# Changing a minibinder against a Pseudoalteromonas HPt domain-containing protein

Target, an HPt domain-containing protein from Pseudoalteromonas: MIDKKVFAQLSYDVGEELALQLLSVYVTESREQIKELAISDSLDAIQYLAHILKSNSSSFGACLLAQKCELIEMTAKHHDIKLCELTPLIEKATTLAEQAFSDAIKLIVSKQANHS

Starting binder: PSRKAIVIAIIIKIFIKFFIDKIRLIIHQYKKGGNEESKARFIHKIKSIVKSYIKKIKSLIKFLFDYEDDEEDEEQ

Folding the sequences together gives this model.
């Protein structure tokens, strides 16, 4: 889900058309990152991917995804953490990401359909 | 600073972050499995990303300048 208040602030800052274009870039980049997160077998890679997903998701209003990615990042930093303990968190993040991407695409399409 | 300068700064900041994030990920993947064939693909992928980001930045800046008819292009 894209937080409407966060996206409205971005739209105010740069204009709605630019905000929609930036949201489209966010979806494209984050879809690749979530895919890499899901197949990663490195705690360092998981920590990095979760960090950038958290940061970018917060900026574009994917707040539930950002919260899950923060948990993944913090969990991956524990000295005795095992990859299997991260799997359910990464699966939940993938679900939240697809929900946010679907909502973002609907928003983009609905505004483009409004042009003449 | 003018509104146009602020918008350009936001665009540049966002794209620089996406670019750095993507390049670091690609470098990590190349180091993991690099060979001569992977090197050629690595270089091609980087060039493609640079071209894509430049094209997108140009499009957004052009859109901003098209709005200029309603906003002043002031340099102070």
């Amino acid at each position: 889900m894209i937080d409407k208040k966060v996206f409205a602030q971005l739209s105010y800052d740069v204009g709605e058309e630019l905000a929609l274009q930036l949201l489209s870039v966010y979806v494209t980049e984050s879809r690749e990152q979530i895919k890499e997160l899901a197949i990663s077998d490195s705690l360092d890679a998981i920590q990095y991917l979760a960090h950038i997903l958290k940061s970018n998701s917060s900026s574009f209003g994917a707040c539930l995804l950002a919260q899950k990615c923060e948990l993944i990042e913090m969990t991956a930093k524990h000295h005795d953490i095992k990859l299997c303990e991260l799997t359910p968190l990464i699966e939940k993040a993938t679900t939240l990401a697809e929900q946010a991407f679907s909502d973002a695409i609907k928003l983009i399409v609905s505004k483009q359909a409004n042009h003449s | 600073p003018s509104r146009k300068a602020i918008v350009i700064a936001i665009i540049i900041k966002i794209f620089i972050k996406f670019f750095i994030d993507k390049i670091r990920l690609i470098i990590h993947q190349y180091k993991k499995g690099g060979n001569e064939e992977s090197k050629a693909r690595f270089i091609h992928k980087i060039k493609s990303i640079v071209k894509s980001y430049i094209k997108k930045i140009k499009s957004l800046i052009k859109f901003l300048f098209d709005y200029e008819d309603d906003e002043e292009d002031e340099e102070q």

All structures and binding outcomes here are computer predictions, not measurements.

## Round 1: K22N

Q: What does K22N do in the binder's first helix?

A: Predicted binding is much weaker, and the starting design stays. K22 forms salt bridges with target E29 and E32, while the variant has no reliable pose. Shorter, neutral asparagine probably cannot replace that charge pairing.

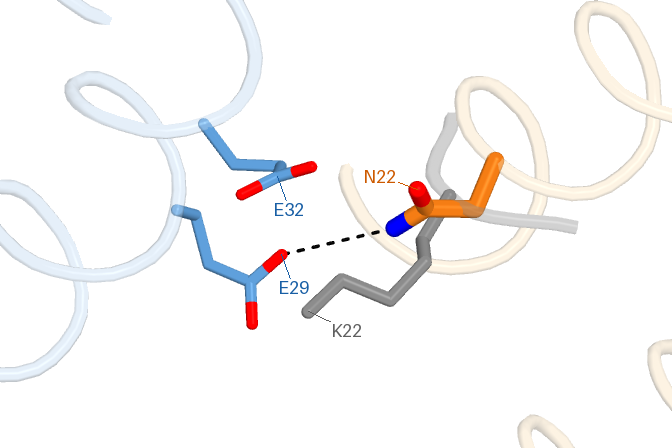
K22N near target E29 and E32, with the old side chain gray, the new one orange and target residues blue. In every panel, a dashed line is a polar contact in that particular model; the text goes by what most predictions agree on, which may be fewer bonds.

## Round 2: F63I

Q: How does F63I fare in the second helix?

A: It is predicted to improve binding greatly and is carried forward. Isoleucine keeps phenylalanine's contacts with target E17 and L18 and adds target Q21, while binder Y53 now packs against target E29. A compact, branched side chain may fit here better than a ring.

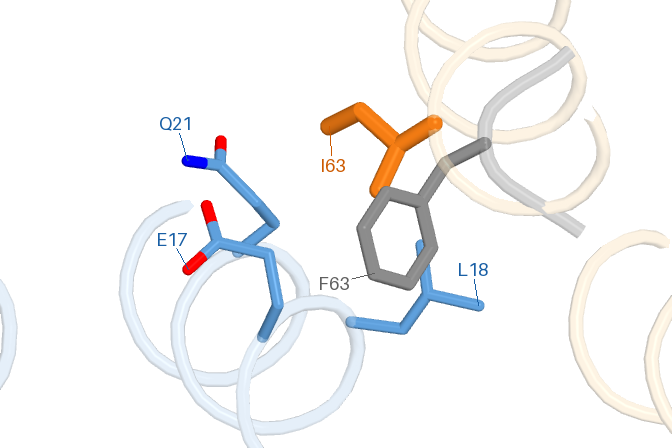
F63I with target E17, L18 and Q21.

## Round 3: F18W+D21R+Y53L

Q: What follows from F18W+D21R+Y53L?

A: Predicted binding is far weaker than for the best design so far, with no dependable pose. Beforehand, binder F18 lies against target V25, Y26, E29, N56 and F60, D21 hydrogen-bonds to target Y48 and N56, and Y53 to target E29. Crowding or lost hydrogen bonds could be responsible, but no change is isolated.

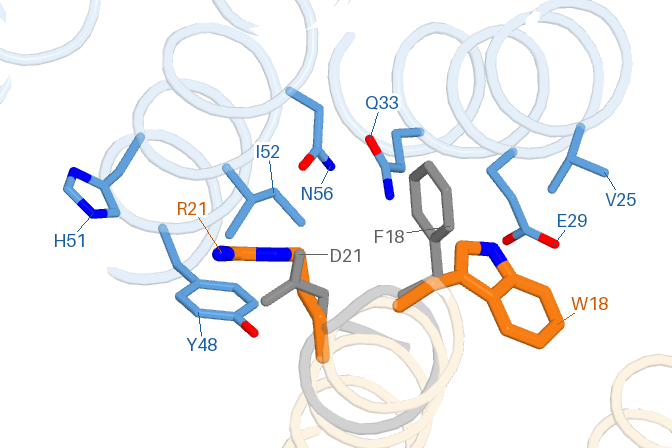
F18W+D21R, laid onto the earlier pose, near target V25, E29, Y48, I52 and N56.

## Round 4: R3A+V7P+R24E

Q: How does the first helix respond to R3A+V7P+R24E?

A: The trio is predicted to impair binding severely and is dropped. A3 loses arginine's faint contact with target Y12 and D13. P7 still touches target V14, and E24 stays against target Y48, adding a hydrogen bond. These contacts explain little, though proline may disturb the helix.

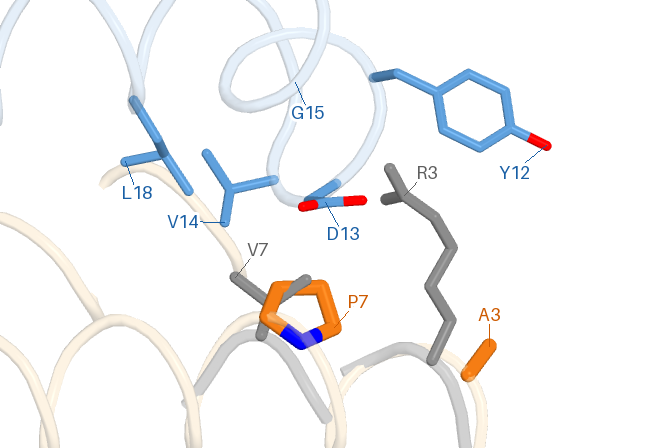
V7P+R3A near target Y12, D13 and V14.

## Round 5: V7K

Q: What happens with V7K alone?

A: Predicted binding is much weaker, so V7 stays. Lysine keeps valine's contact with target V14 and also reaches D13. A charged side chain may suit this nonpolar contact poorly.

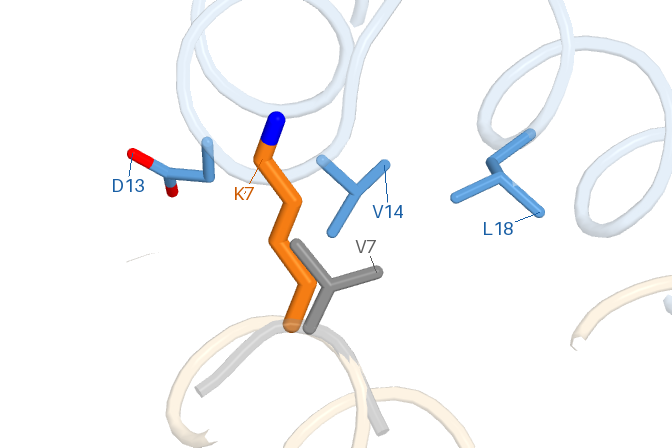
V7K with target D13, V14 and L18.

## Round 6: K22F

Q: What does K22F do?

A: It is predicted to impair binding heavily, leaves no trustworthy pose and is set aside. Like asparagine, phenylalanine cannot form salt bridges with target E29 and E32, which suggests that the positive charge matters.

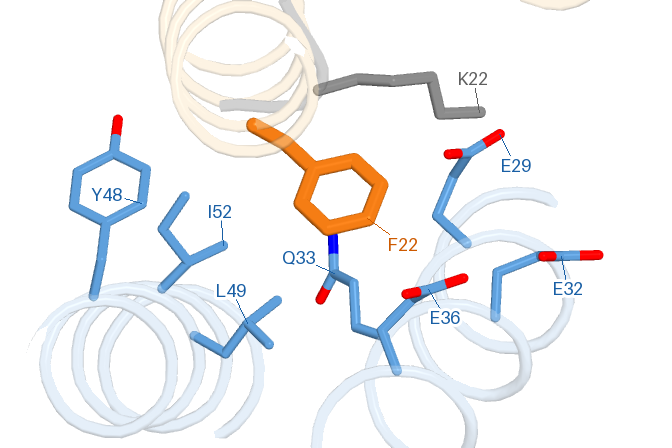
K22F near target E29, E32, Q33 and E36.

## Round 7: D21Q

Q: What is the effect of D21Q in the first helix?

A: Predicted binding is stronger, making this the best design so far. Glutamine keeps aspartate's contacts with target I52 and N56 and trades the backbone hydrogen bond with Y48 for a bond to target Q33. Its longer, neutral amide may bridge these polar partners more easily.

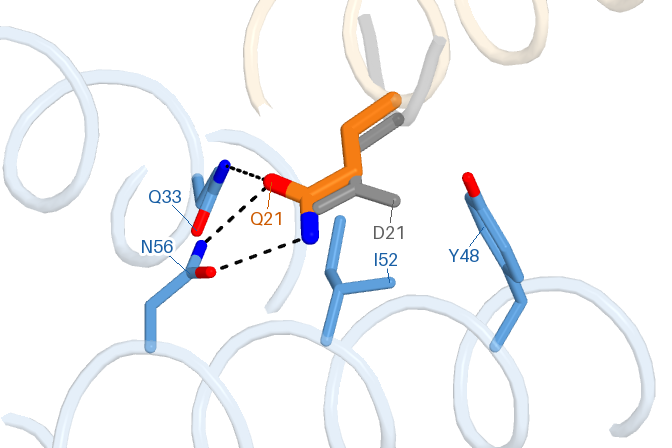
D21Q with target Q33, Y48, I52 and N56.

## Round 8: H28F

Q: How does H28F compare?

A: Predicted binding is about the same, and H28 stays. Histidine has no lasting target contact, whereas phenylalanine rests on target S42, D44 and A45. This largely polar patch may offer a ring little.

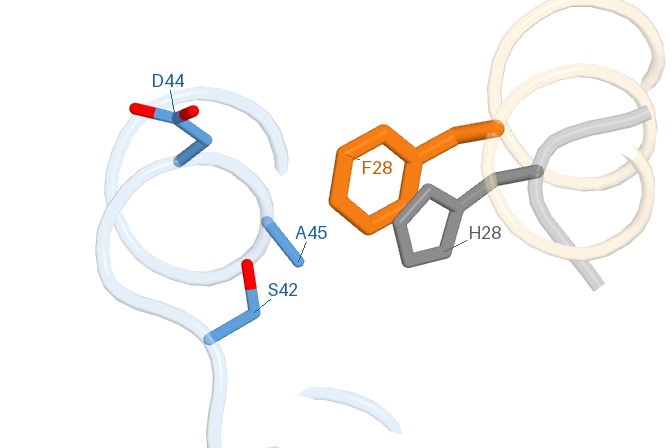
H28F with target S42, D44 and A45.

## Round 9: Q29F

Q: And Q29F, one position along?

A: Predicted binding hardly moves, so the change is not kept. Glutamine has no consistent partner, and phenylalanine only grazes target E36. Binder Q21 loses its bond to target Q33 without evident cost.

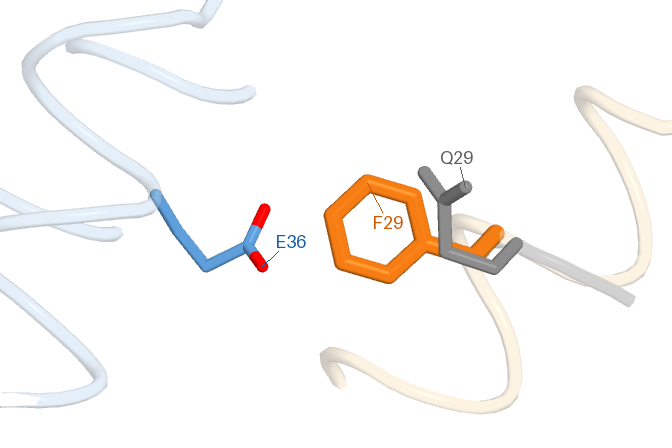
Q29F near target E36.

## Round 10: V7K

Q: What does V7K do now that the binder carries Q21?

A: It is predicted to impair binding again and is discarded. Both side chains touch target V14, so the contacts alone do not explain this. A preference for nonpolar valine fits both rounds.

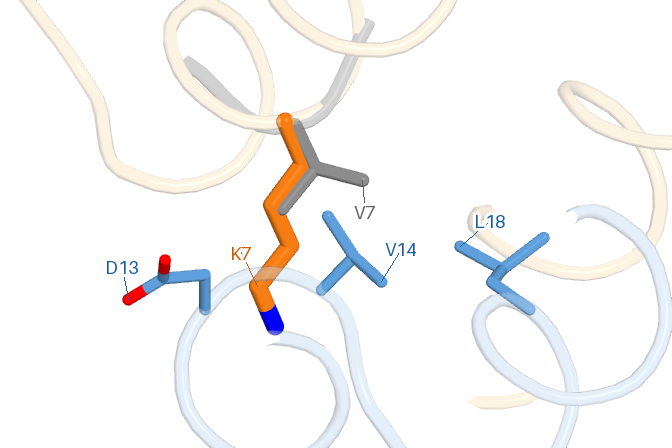
V7K near target D13, V14 and L18.

## Round 11: R24K

Q: What comes of R24K?

A: Predicted binding is essentially unchanged, and R24 stays. Both long, positive side chains lie against target Y48. Binder F18 loses target Y26 and F60, and binder Q21 loses target Q33, with no clear penalty.

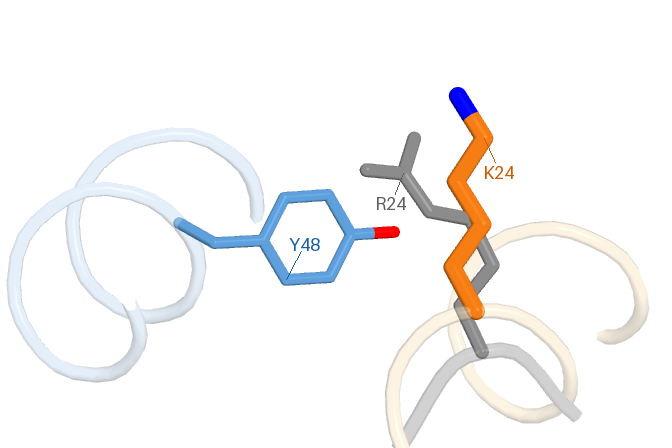
R24K with target Y48.

## Round 12: F15Y+I20V+R24L

Q: How does F15Y+I20V+R24L fare?

A: Predicted binding is weaker, and none is kept. Y15 adds target L22 to phenylalanine's contact with V25, and V20, like isoleucine, only brushes target Y48. L24 has much less contact with Y48 than arginine, a possible cause that cannot be separated from the other changes.

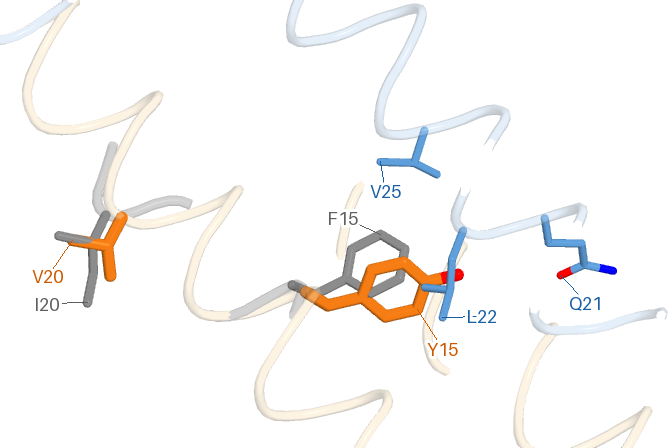
F15Y+I20V near target Q21, L22 and V25.

## Round 13: F15L+R24W+L60M

Q: What does F15L+R24W+L60M do across both helices?

A: Together they are predicted to improve binding, giving a new best design so far. L15 touches target L22 as well as V25. W24 covers target A45, Y48 and L49, where arginine meets only Y48. M60 retains leucine's contacts with target L18, Q21 and L22. Binder H28 gains a hydrogen bond to target E36, while binder K32 loses its salt bridge with target D41. Broader nonpolar packing may help, but the credit belongs to the set.

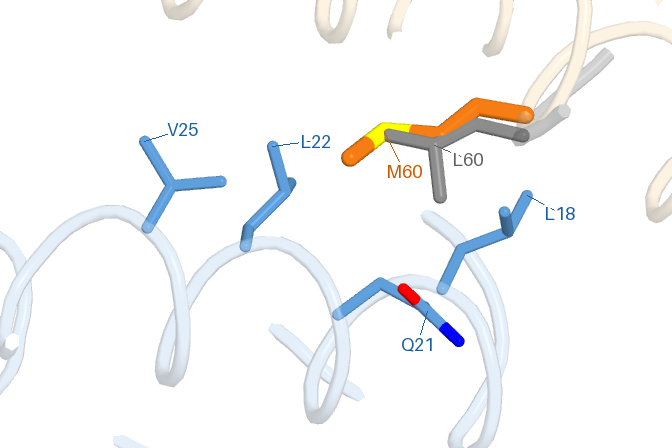
L60M with target L18, Q21, L22 and V25.

## Round 14: V7K+W24G+H28F

Q: What results from V7K+W24G+H28F?

A: Predicted binding is weaker, and the previous design stands. K7 still meets target V14. G24 gives up tryptophan's packing and scarcely reaches target Y48. F28 exchanges the hydrogen bond to target E36 for contact with D44, A45 and Y48. The missing tryptophan may matter, but V7K is unfavorable even alone.

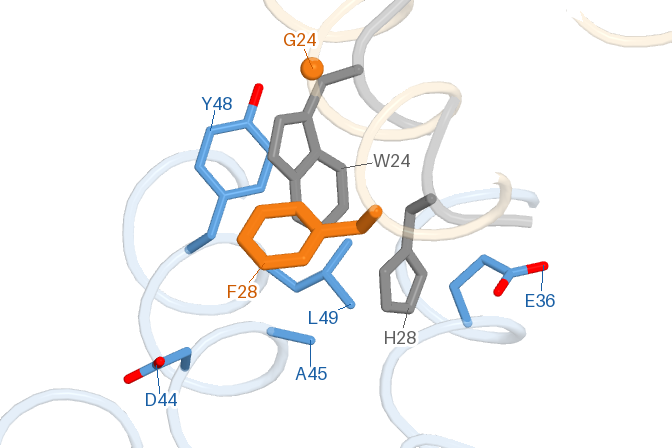
H28F+W24G near target E36, D44, A45, Y48 and L49.

## Round 15: F18Y

Q: What does adding a hydroxyl through F18Y do?

A: It is predicted to impair binding, so F18 stays. Tyrosine retains target V25, Y26, E29 and N56 but loses F60, and binder L15 loses target L22 and V25. The hydroxyl may fit poorly and shift the helix.

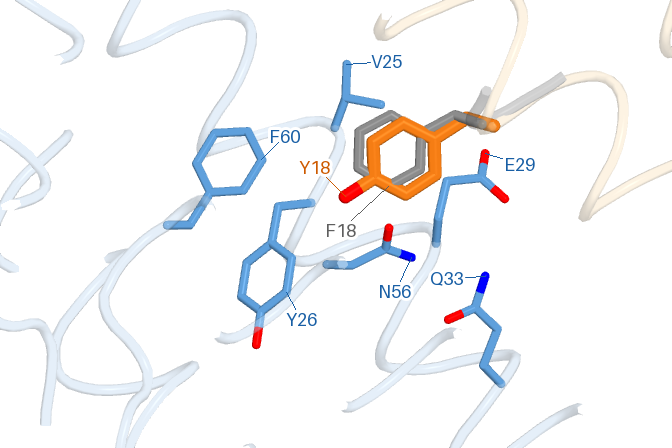
F18Y near target V25, Y26, E29, N56 and F60.

## Round 16: I11F+F18I+Q21R

Q: What is the outcome of I11F+F18I+Q21R?

A: Predicted binding is far weaker, no convincing pose emerges, and the set is dropped. It replaces binder I11 against target L18, the widely packed F18 ring, and the amide bonded to target Q33 and N56. Any of these could contribute.

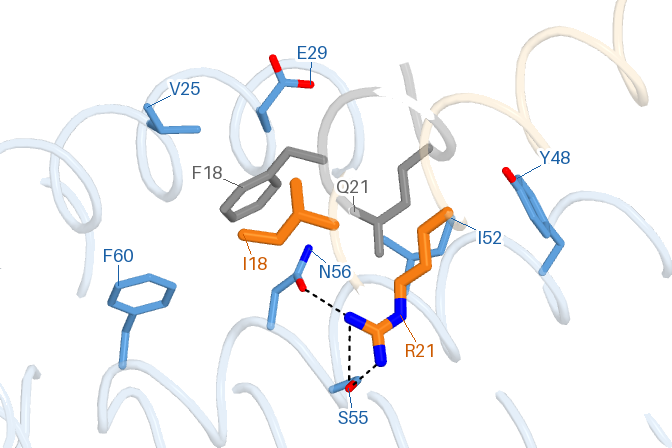
F18I+Q21R near target V25, E29, I52, N56 and F60.

## The resulting design

The best design overall comes from round 13 and carries F15L+D21Q+R24W+L60M+F63I. Its predicted binding is much stronger than the starting design's, and its interface is modelled with confidence.

Final binder: PSRKAIVIAIIIKILIKFFIQKIWLIIHQYKKGGNEESKARFIHKIKSIVKSYIKKIKSMIKILFDYEDDEEDEEQ

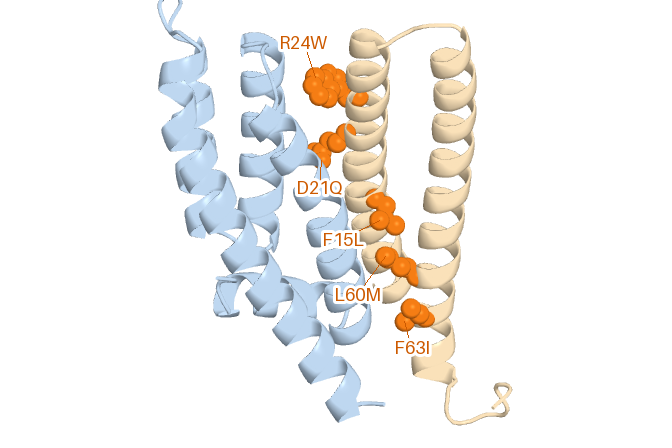
The whole final complex, with the target pale blue, the binder pale orange and side chains that differ from the start as orange spheres.

## What this target wants

The predictions favor nonpolar side chains along target V14, L18, L22 and V25, supplied by binder V7, I10, I11, I14, L15, M60 and I63. They also favor phenylalanine at binder position 18, reaching toward target Y26 and F60, lysine at 22 beside target E29 and E32, and glutamine at 21 between target Q33 and N56. Tryptophan at 24 appears to suit target Y48 and L49, though it is only tested alongside other changes.

The predictions disfavor removing the charge at binder position 22, lysine at 7, tyrosine at 18, and phenylalanine in place of isoleucine at 63. Phenylalanine at 28 or 29 brings no predicted gain, so added contact alone is not enough.